# Nanobody variants against a Hint domain protein

A surface made mostly of loops, with exposed backbone and charged side chains scattered among nonpolar ones, poses a chemical problem: a binder has to cover the greasy patches without stranding polar groups away from water. The site studied here is such a surface, on a Hedgehog/Intein (Hint) domain-containing protein from Roseobacteraceae.

Target sequence: MYCFAAGTMIATDNGEVAVETLRTGDSVRTSDGAVTAVKWIGRQTMVPMFAGTRCQPVRIRAGALGHGLPHSDLTVTADHGMVFYPSSGETVEEATQDGLVINASALVNGGAIDWLPMAELPDRFTVYHIETAAHDVILANGAAAETFIDYAGRRQFDNYAEYIALYGDDRVVAENPLPRISAARLVPPAIRQRIEGHSGIRQAI

Starting nanobody (VHH): QLQLVESGGGLVQAGGSMRLSCAASRNVEFLEVGWHRQAPGKQRELVAKIFFSKIDYADSVKGRFTISRDNTKNTVYLQMNSLKVEDTAVYYCAATNIVLNETYWGQGTQVTVSS

Modelled complex:
């Protein structure tokens, strides 16, 4: 499930908007500065008492990805792919100029990127999923994050009936051929250093 | 490609004020935009930058210079007050896509502060 918590600010063609306010047909900005249309916003209400640790999101503190990003604390579901590009002066053998996808759970370091404690979760909370026409990279609190792909599945969302009403059947959204890392031990050393070396307080950029 | 055009430079007396403009060919709201300067025989140095709500200044200009932007005009400004002879330099606008690690530079505008 590739979801953002409520209050996540999504870059559009006209500023940032909270993810829960996005609607089908709205425009979102991709990481390269282009604009694409929202095809669907999926939503799922999570109830921690029933879901247990399976609903536990990852919190990425402001600045924790390096370079002052995200610009605010970012809360995403565990399997959500964050996208990384080579930085000036870094060598990342696994990354190409097109990007490297790392699941949020693989970025957990026990510090500025960590599981939201179960005790801090409300009795229920809603997460939001963004589908565009293709597998795109969008900006969530300014950080690069992926959109929907076929493997995420739509039937688990509370509003799947809305999707079927709009489109009649499930659309195919193929994954871009970007490398993906889903285990922390596989995170490239340069990316790990960027994240650990900027563990809260950032120098002026 | 993003193009940046600086304007507003010229000759000014010490203690005076000047406003530089950086006009962008497209929206720069999600880029880090800043001003750098290079005095003769010196290395280019950061003067001020703005990224979302974060603003940073070089120590030598704090309290005298103000960076701002108008997203409706795709323009970033540098208001320079209480100018000193040591502020004399070519001022360059730069915009960086932090996510892609891409930086675009303007051609520069000369600022000359006479005593």
């Amino acid at each position: 499930m590739y979801c953002f918590a409520a209050g996540t600010m999504i870059a559009t063609d006209n500023g940032e908007v909270a993810v829960e306010t996005l609607r089908t047909g709205d425009s979102v900005r991709t990481s390269d500065g282009a604009v694409t249309a929202v095809k669907w916003i999926g939503r799922q209400t999570m109830v921690p008492m029933f879901a247990g640790t399976r609903c536990q999101p990852v919190r990425i503190r402001a600045g924790a990805l390096g370079h002052g990003l995200p610009h605010s604390d970012l809360t995403v579901t565990a399997d959500h792919g964050m996208v990384f590009y080579p930085s000036s002066g870094e060598t990342v053998e696994e990354a190409t100029q097109d990007g490297l996808v790392i699941n949020a759970s693989a970025l957990v370091n026990g510090g500025a990127i960590d599981w939201l404690p179960m005790a801090e979760l409300p009795d229920r909370f809603t997460v939001y999923h963004i589908e565009t026409a293709a597998h795109d990279v969008i900006l969530a609190n300014g950080a690069a994050a992926e959109t929907f792909i076929d493997y995420a599945g739509r039937r688990q969302f509370d509003n799947y009936a809305e999707y079927i009403a709009l489109y009649g059947d499930d659309r195919v959204v193929a994954e871009n051929p970007l490398p993906r890392i889903s285990a922390a031990r596989l995170v490239p050393p340069a990316i790990r250093q960027r994240i650990e070396g900027h563990s809260g307080i950032r120098q002026a950029i | 490609q993003l193009q940046l055009v600086e304007s507003g430079g010229g000759l000014v007396q010490a203690g005076g004020s000047m406003r530089l403009s950086c006009a962008a060919s497209r929206n720069v709201e999600f880029l880090e935009v800043g001003w750098h300067r290079q005095a003769p025989g010196k290395q280019r140095e950061l003067v001020a930058k703005i990224f979302f709500s974060k603003i940073d200044y070089a120590d030598s200009v704090k309290g005298r210079f103000t960076i701002s932007r108008d997203n409706t005009k795709n323009t970033v400004y540098l208001q320079m007050n209480s100018l000193k002879v040591e502020d004399t330099a070519v001022y360059y606008c730069a915009a960086t896509n932090i996510v892609l690690n891409e930086t675009y530079w303007g051609q520069g505008t000369q600022v000359t502060v006479s005593s």

All structures and effects are computed, with a prediction standing in for an assay in every comparison. Each mutant is made from and compared with the parent sequence, meaning the best design so far. Numbering is sequential along each chain and follows no antibody scheme. Target residues are identified as such, and all others belong to the nanobody.

## The CDR3 loop and the CDR1 edge

The first mutant combines V99H and L100P in CDR3. In the starting design, V99 rests against target Y85, while L100 lies against target D32 and Y85. The predicted effect is strongly negative, and the starting sequence stays. No reliable bound structure emerges, so the new contacts are unknown. A larger, polar side chain beside a backbone-restricting proline may distort this version of the loop, but the two effects cannot be separated.

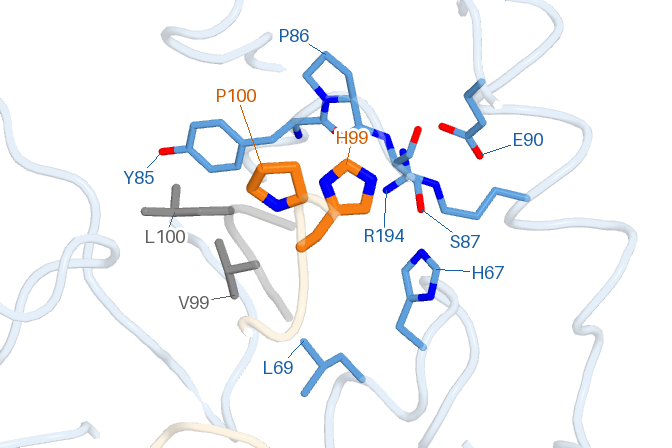
V99H and L100P laid onto the earlier design's pose near target Y85, P86 and S87, with old side chains in gray, new ones in orange and target residues in blue. Each close-up shows one of several predicted models, with close polar atoms joined by dashes; only those that persist from model to model count as bonds in the text.

F30M in CDR1 is paired with L100F. The F30 ring covers target A11, G15, E16 and R29, and L100 meets target D32 and Y85. This mutant is predicted to bind far worse and is dropped. Its placement on the target is uncertain. Losing a flat ring at 30 or crowding position 100 could each be responsible.

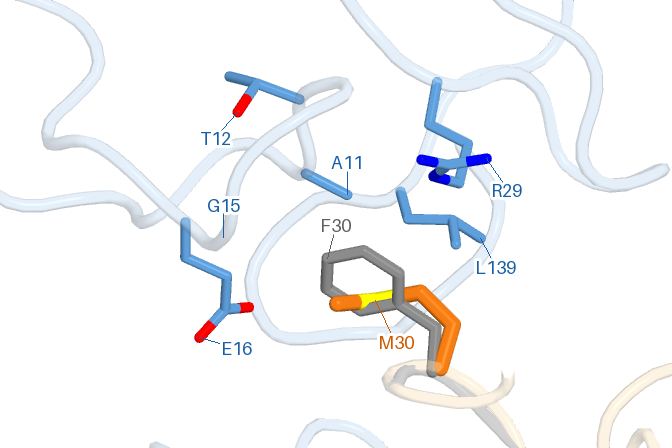
F30M laid onto the earlier design's pose, beside target A11, G15, E16 and R29.

V99H now comes with N101F. V99 contacts target Y85, while N101 only grazes target P86, S87 and S88. The pair is predicted to bind better, and both mutations enter the parent sequence. H99 keeps target Y85, reaches target L139, A143 and A144, and hydrogen-bonds to the backbone of target G142. F101 settles against target H67, P86, S87 and R194, and F52 in CDR2 picks up target L69. Both new rings plausibly fill space that the smaller residues leave open, though this mutant alone cannot divide the credit.

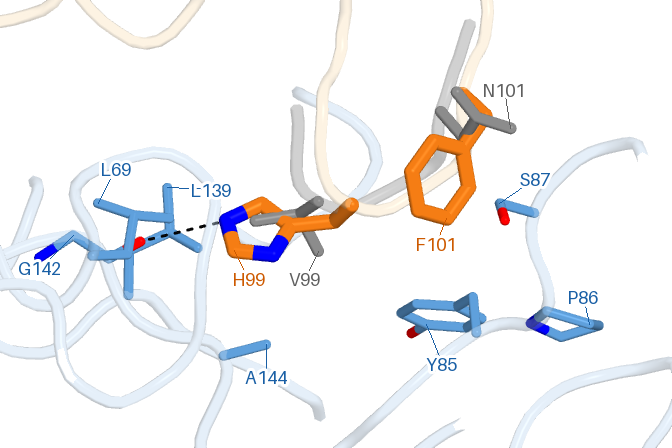
V99H and N101F among target Y85, P86, S87, L139 and G142.

F30Y adds a hydroxyl to the ring that now touches target A11, G15, E16, R29 and L139. Predicted binding is about the same, so F30 stays. Y30 contacts target R29 and G33, while F52 trades target L69 for E16 and H99 gains target L69. The interface seems to rearrange with little net gain or loss.

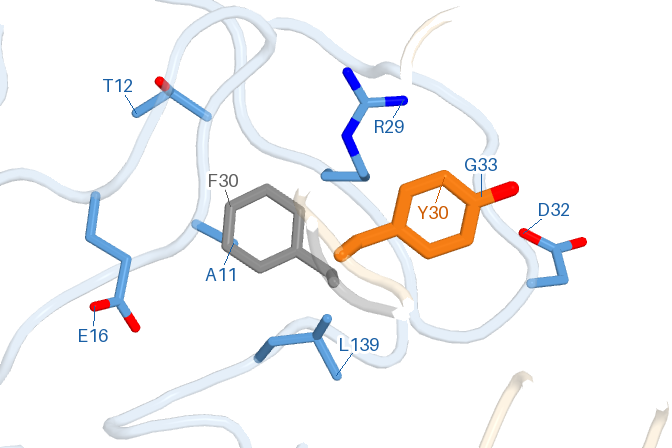
F30Y with target A11, E16, R29, G33 and L139.

F101L puts a branched aliphatic side chain in place of the ring lying against target H67, P86, S87 and R194. The predicted effect is negative, and the parent sequence keeps F101. Leucine reaches only target S87 and S88. This suggests that the breadth of phenylalanine helps it span from that loop to target H67 and the helix residue R194.

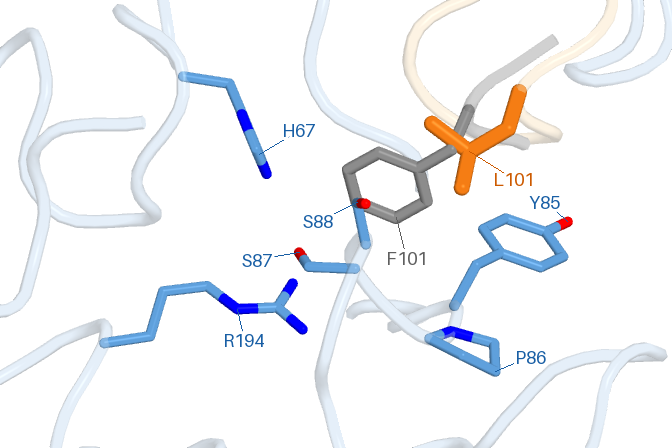
F101L near target H67, P86, S87, S88 and R194.

The next mutant carries L100P and E102K. L100 sits against target D32 and Y85, whereas E102 has no consistent partner on the target. The predicted effect is neutral, and neither mutation is kept. P100 holds the same contacts as leucine, and K102 remains unengaged. H99 exchanges target A143 for L69, while F101 gains target S88 and loses target P86 and R194. Proline can evidently fit at 100 in this setting, so the earlier loss with V99H and L100P probably depends on the surrounding sequence.

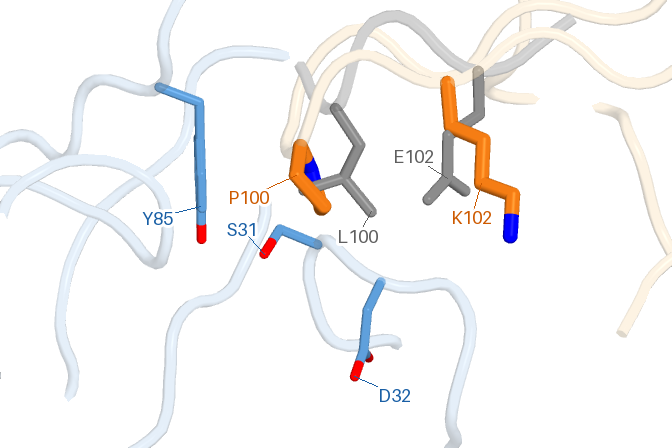
L100P and E102K with target S31, D32 and Y85.

E29Q and L100S alter both loops. E29 hydrogen-bonds to the backbone of target G15, and L100 leans on target D32 and Y85. Binding is predicted to be much worse, which leaves the parent sequence unchanged. The complex is too uncertain to show new contacts. Serine lacks the nonpolar surface that leucine and proline offer target Y85, a plausible cause, although E29Q may contribute.

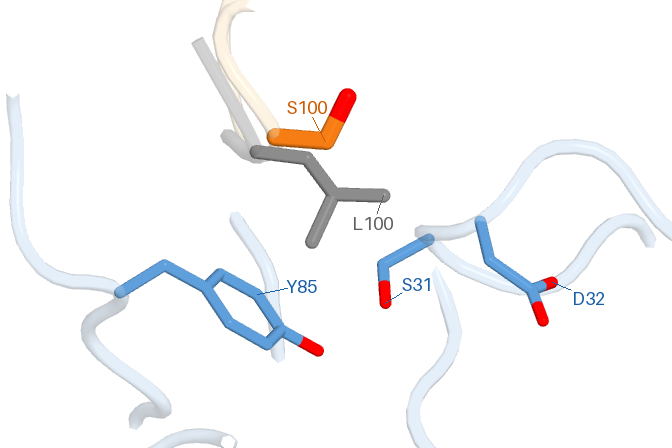
L100S beside target S31, D32 and Y85.

## CDR2 and the surface around target L69

F52H changes the CDR2 ring that contacts target L69, H71 and G142. This single mutation has a large negative predicted effect and is discarded. No dependable binding geometry is obtained. Histidine is smaller and more polar than phenylalanine, so it probably covers this patch poorly while costing more to take out of water.

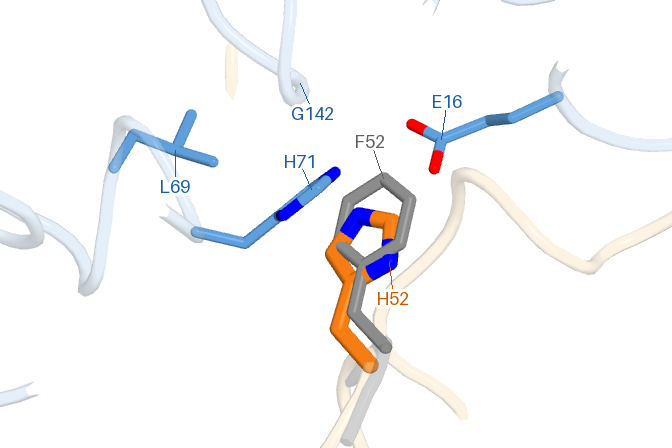
F52H near target E16, L69, H71 and G142.

F51Y is combined with L100S. F51 rests on target L69, and L100 on target D32 and Y85. The mutant is predicted to bind far worse and is not carried forward. It cannot be placed on the target with confidence. Serine at 100 is common to this mutant and the one with E29Q, which strengthens the suspicion against it without clearing the added hydroxyl at 51.

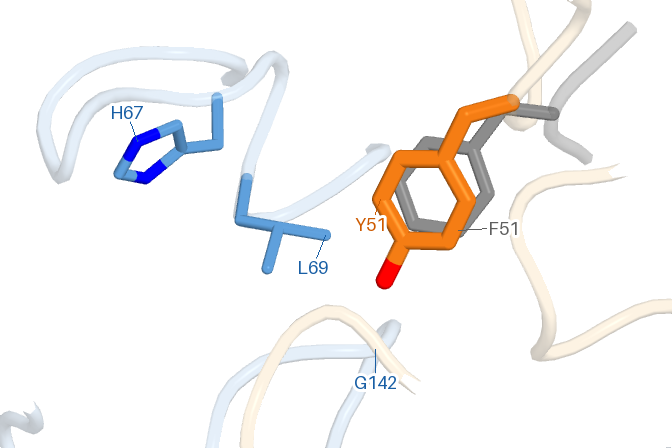
F51Y alongside target H67, L69 and G142.

N27Q and I98S come together. N27 in CDR1 makes only glancing contact with target D13 and R29, while I98 in CDR3 sits against target H67 and L69. The predicted effect is sharply negative, so both original residues stay. There is no trustworthy structure to inspect. Replacing a hydrophobic contact with a small polar residue at 98 seems the likelier cause, but neither mutation is tested alone.

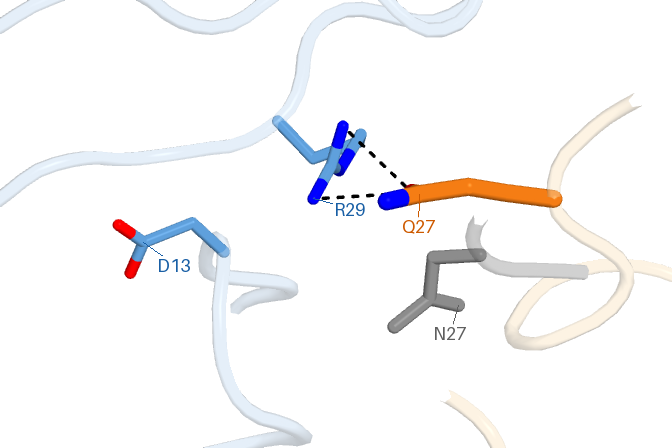
N27Q with target D13 and R29.

F51W and F101R replace two phenylalanines, the first touching target L69 and the second target H67, P86, S87 and R194. Predicted to bind much worse, this mutant is set aside. Its bound arrangement is unresolved. Tryptophan may be too bulky at 51, and arginine at 101 would bring positive charge near target R194, so either could be at fault.

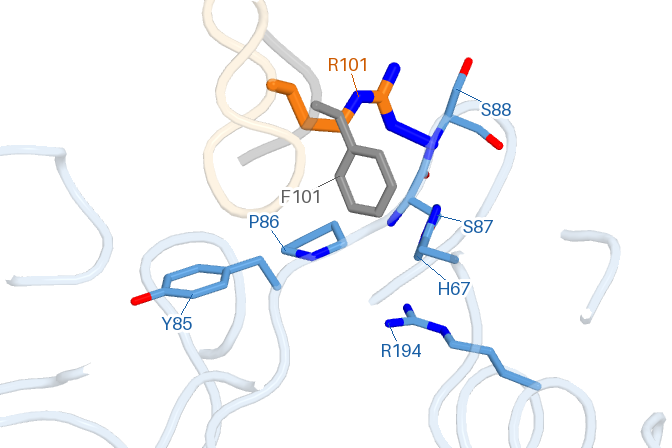
F101R among target H67, P86, S87 and R194.

F52Y adds a hydroxyl to the ring facing target L69, H71 and G142. The predicted effect is positive, and Y52 joins the parent sequence. Tyrosine keeps the same partners, while contacts shift in CDR1. F30 gains target G33 and loses target A11 and G15. E29 gives up its hydrogen bond to target G15 and now sits near the like charge of target E16. These contacts do not explain the gain, though the contrast with histidine suggests that position 52 prefers a six-membered ring.

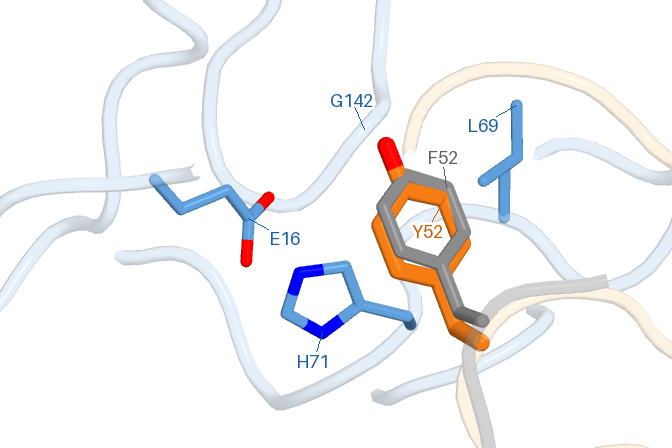
F52Y beside target E16, L69, H71 and G142.

## CDR1 and the contacts near target H67

F30Y is tried again, now in the presence of Y52, where F30 contacts target R29, G33 and L139. Here the mutant is predicted to bind better and becomes the parent sequence. Y30 touches the same target residues, so the contacts offer no clear reason. Since this mutation is neutral alongside F52, its value appears to depend on residue 52, perhaps through the way CDR1 is seated.

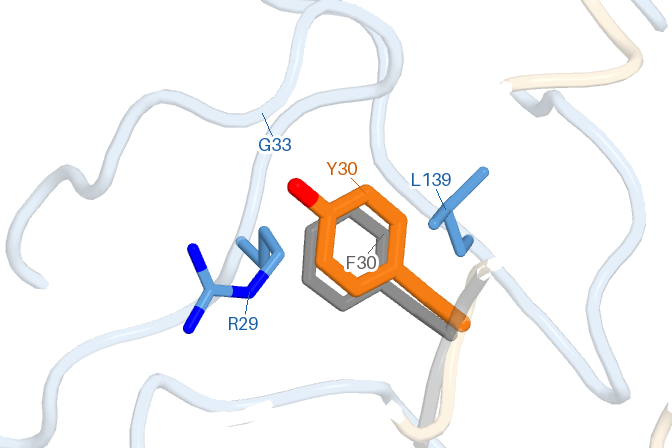
F30Y with target R29, G33 and L139.

E29D shortens the acidic side chain that lies close to target E16. The prediction is essentially unchanged, and E29 stays. D29 only brushes target G15 and E16. Shortening may ease the repulsion somewhat, but it keeps the negative charge and adds no substantial contact.

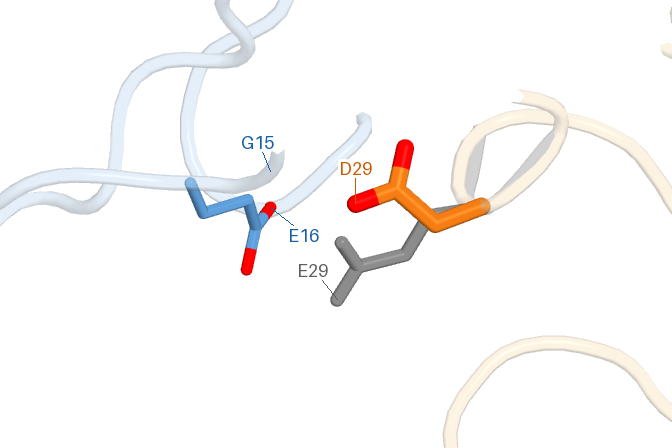
E29D near target G15 and E16.

F51N exchanges the ring resting on target L69 for a small amide. The mutant is predicted to bind worse, so F51 is retained. N51 forms a hydrogen bond to the backbone of target H67 but loses the contact with target L69. The new bond apparently does not repay the loss of nonpolar packing against leucine.

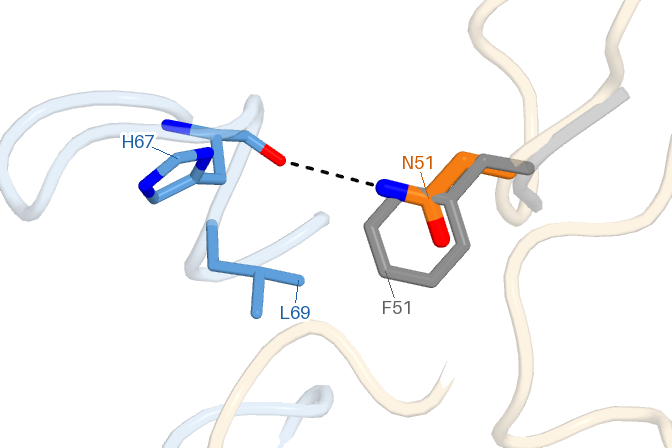
F51N beside target H67 and L69.

E29Q is now paired with I98V. E29 sits near the negative charge of target E16, and I98 contacts target H67 and L69. Together they have a positive predicted effect, and both are kept. Q29 lightly skirts target T12, D13, N14 and G15, while V98 retains only target H67. Y30 leaves target G33, gains target A11 and T12, and hydrogen-bonds to the backbone of that threonine. Removing the charge may let CDR1 settle closer, although the smaller residue at 98 could also help. The earlier loss with E29Q involves both L100S and a parent sequence in which E29 still makes a hydrogen bond.

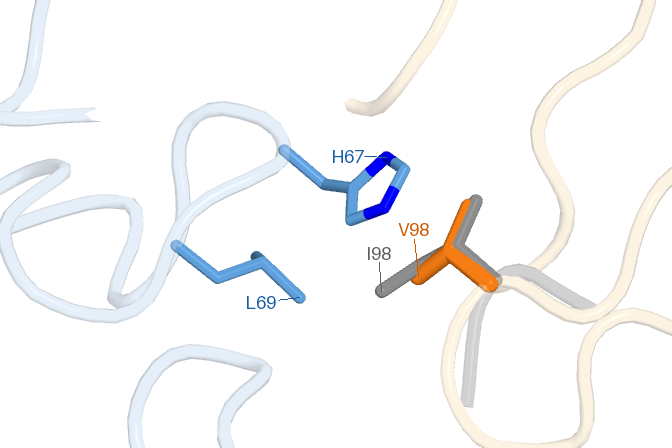
I98V with target H67 and L69.

## The whole interface

This last mutant is the best design overall, carrying E29Q, F30Y, F52Y, I98V, V99H and N101F. It is predicted to bind far better than the start, and its interface is modelled with confidence.

Final sequence: QLQLVESGGGLVQAGGSMRLSCAASRNVQYLEVGWHRQAPGKQRELVAKIFYSKIDYADSVKGRFTISRDNTKNTVYLQMNSLKVEDTAVYYCAATNVHLFETYWGQGTQVTVSS

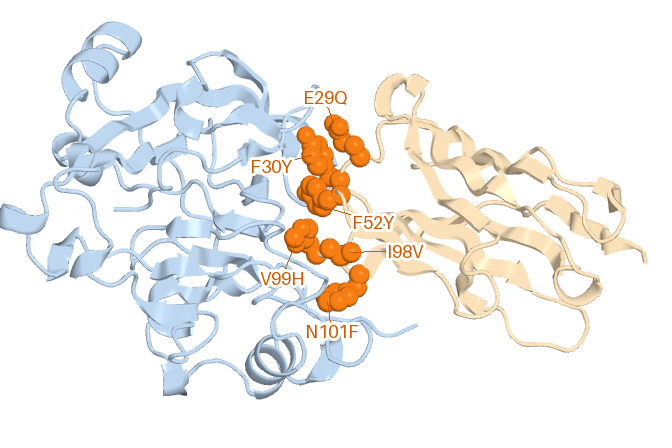
The whole final complex, with the target in pale blue, the binder in pale orange and the side chains that differ from the start as orange spheres.

The predictions favor a binder that spreads rings and other nonpolar side chains across the site while hydrogen-bonding to the target's backbone. In CDR3, H99 lies against target Y85, L139, A143 and A144 and bonds to the backbone of target G142. The unvaried N97 bonds to the backbone of target S31. Position 101 favors phenylalanine over leucine against target P86, S87 and R194. Nonpolar residues appear to suit position 98, beside target H67, and position 100, beside target D32 and Y85.

In CDR2, the predictions favor phenylalanine at 51 on target L69, and tyrosine at 52 against target E16, L69, H71 and G142. In CDR1, tyrosine is preferred at 30 once Y52 is present, and in the final model it bonds to the backbone of target T12 and G15. A neutral residue at 29 looks helpful near target E16, though that benefit is seen only together with V98. R26 lies near target R29, a like-charge pairing left untested.

The clearest changes to avoid are those that shrink or remove the rings at 51, 52 and 101, as asparagine, histidine and leucine respectively do. Serine at 98 or 100, methionine at 30, phenylalanine at 100, tyrosine or tryptophan at 51, and arginine at 101 also warrant caution, though their large predicted losses all come from paired mutations.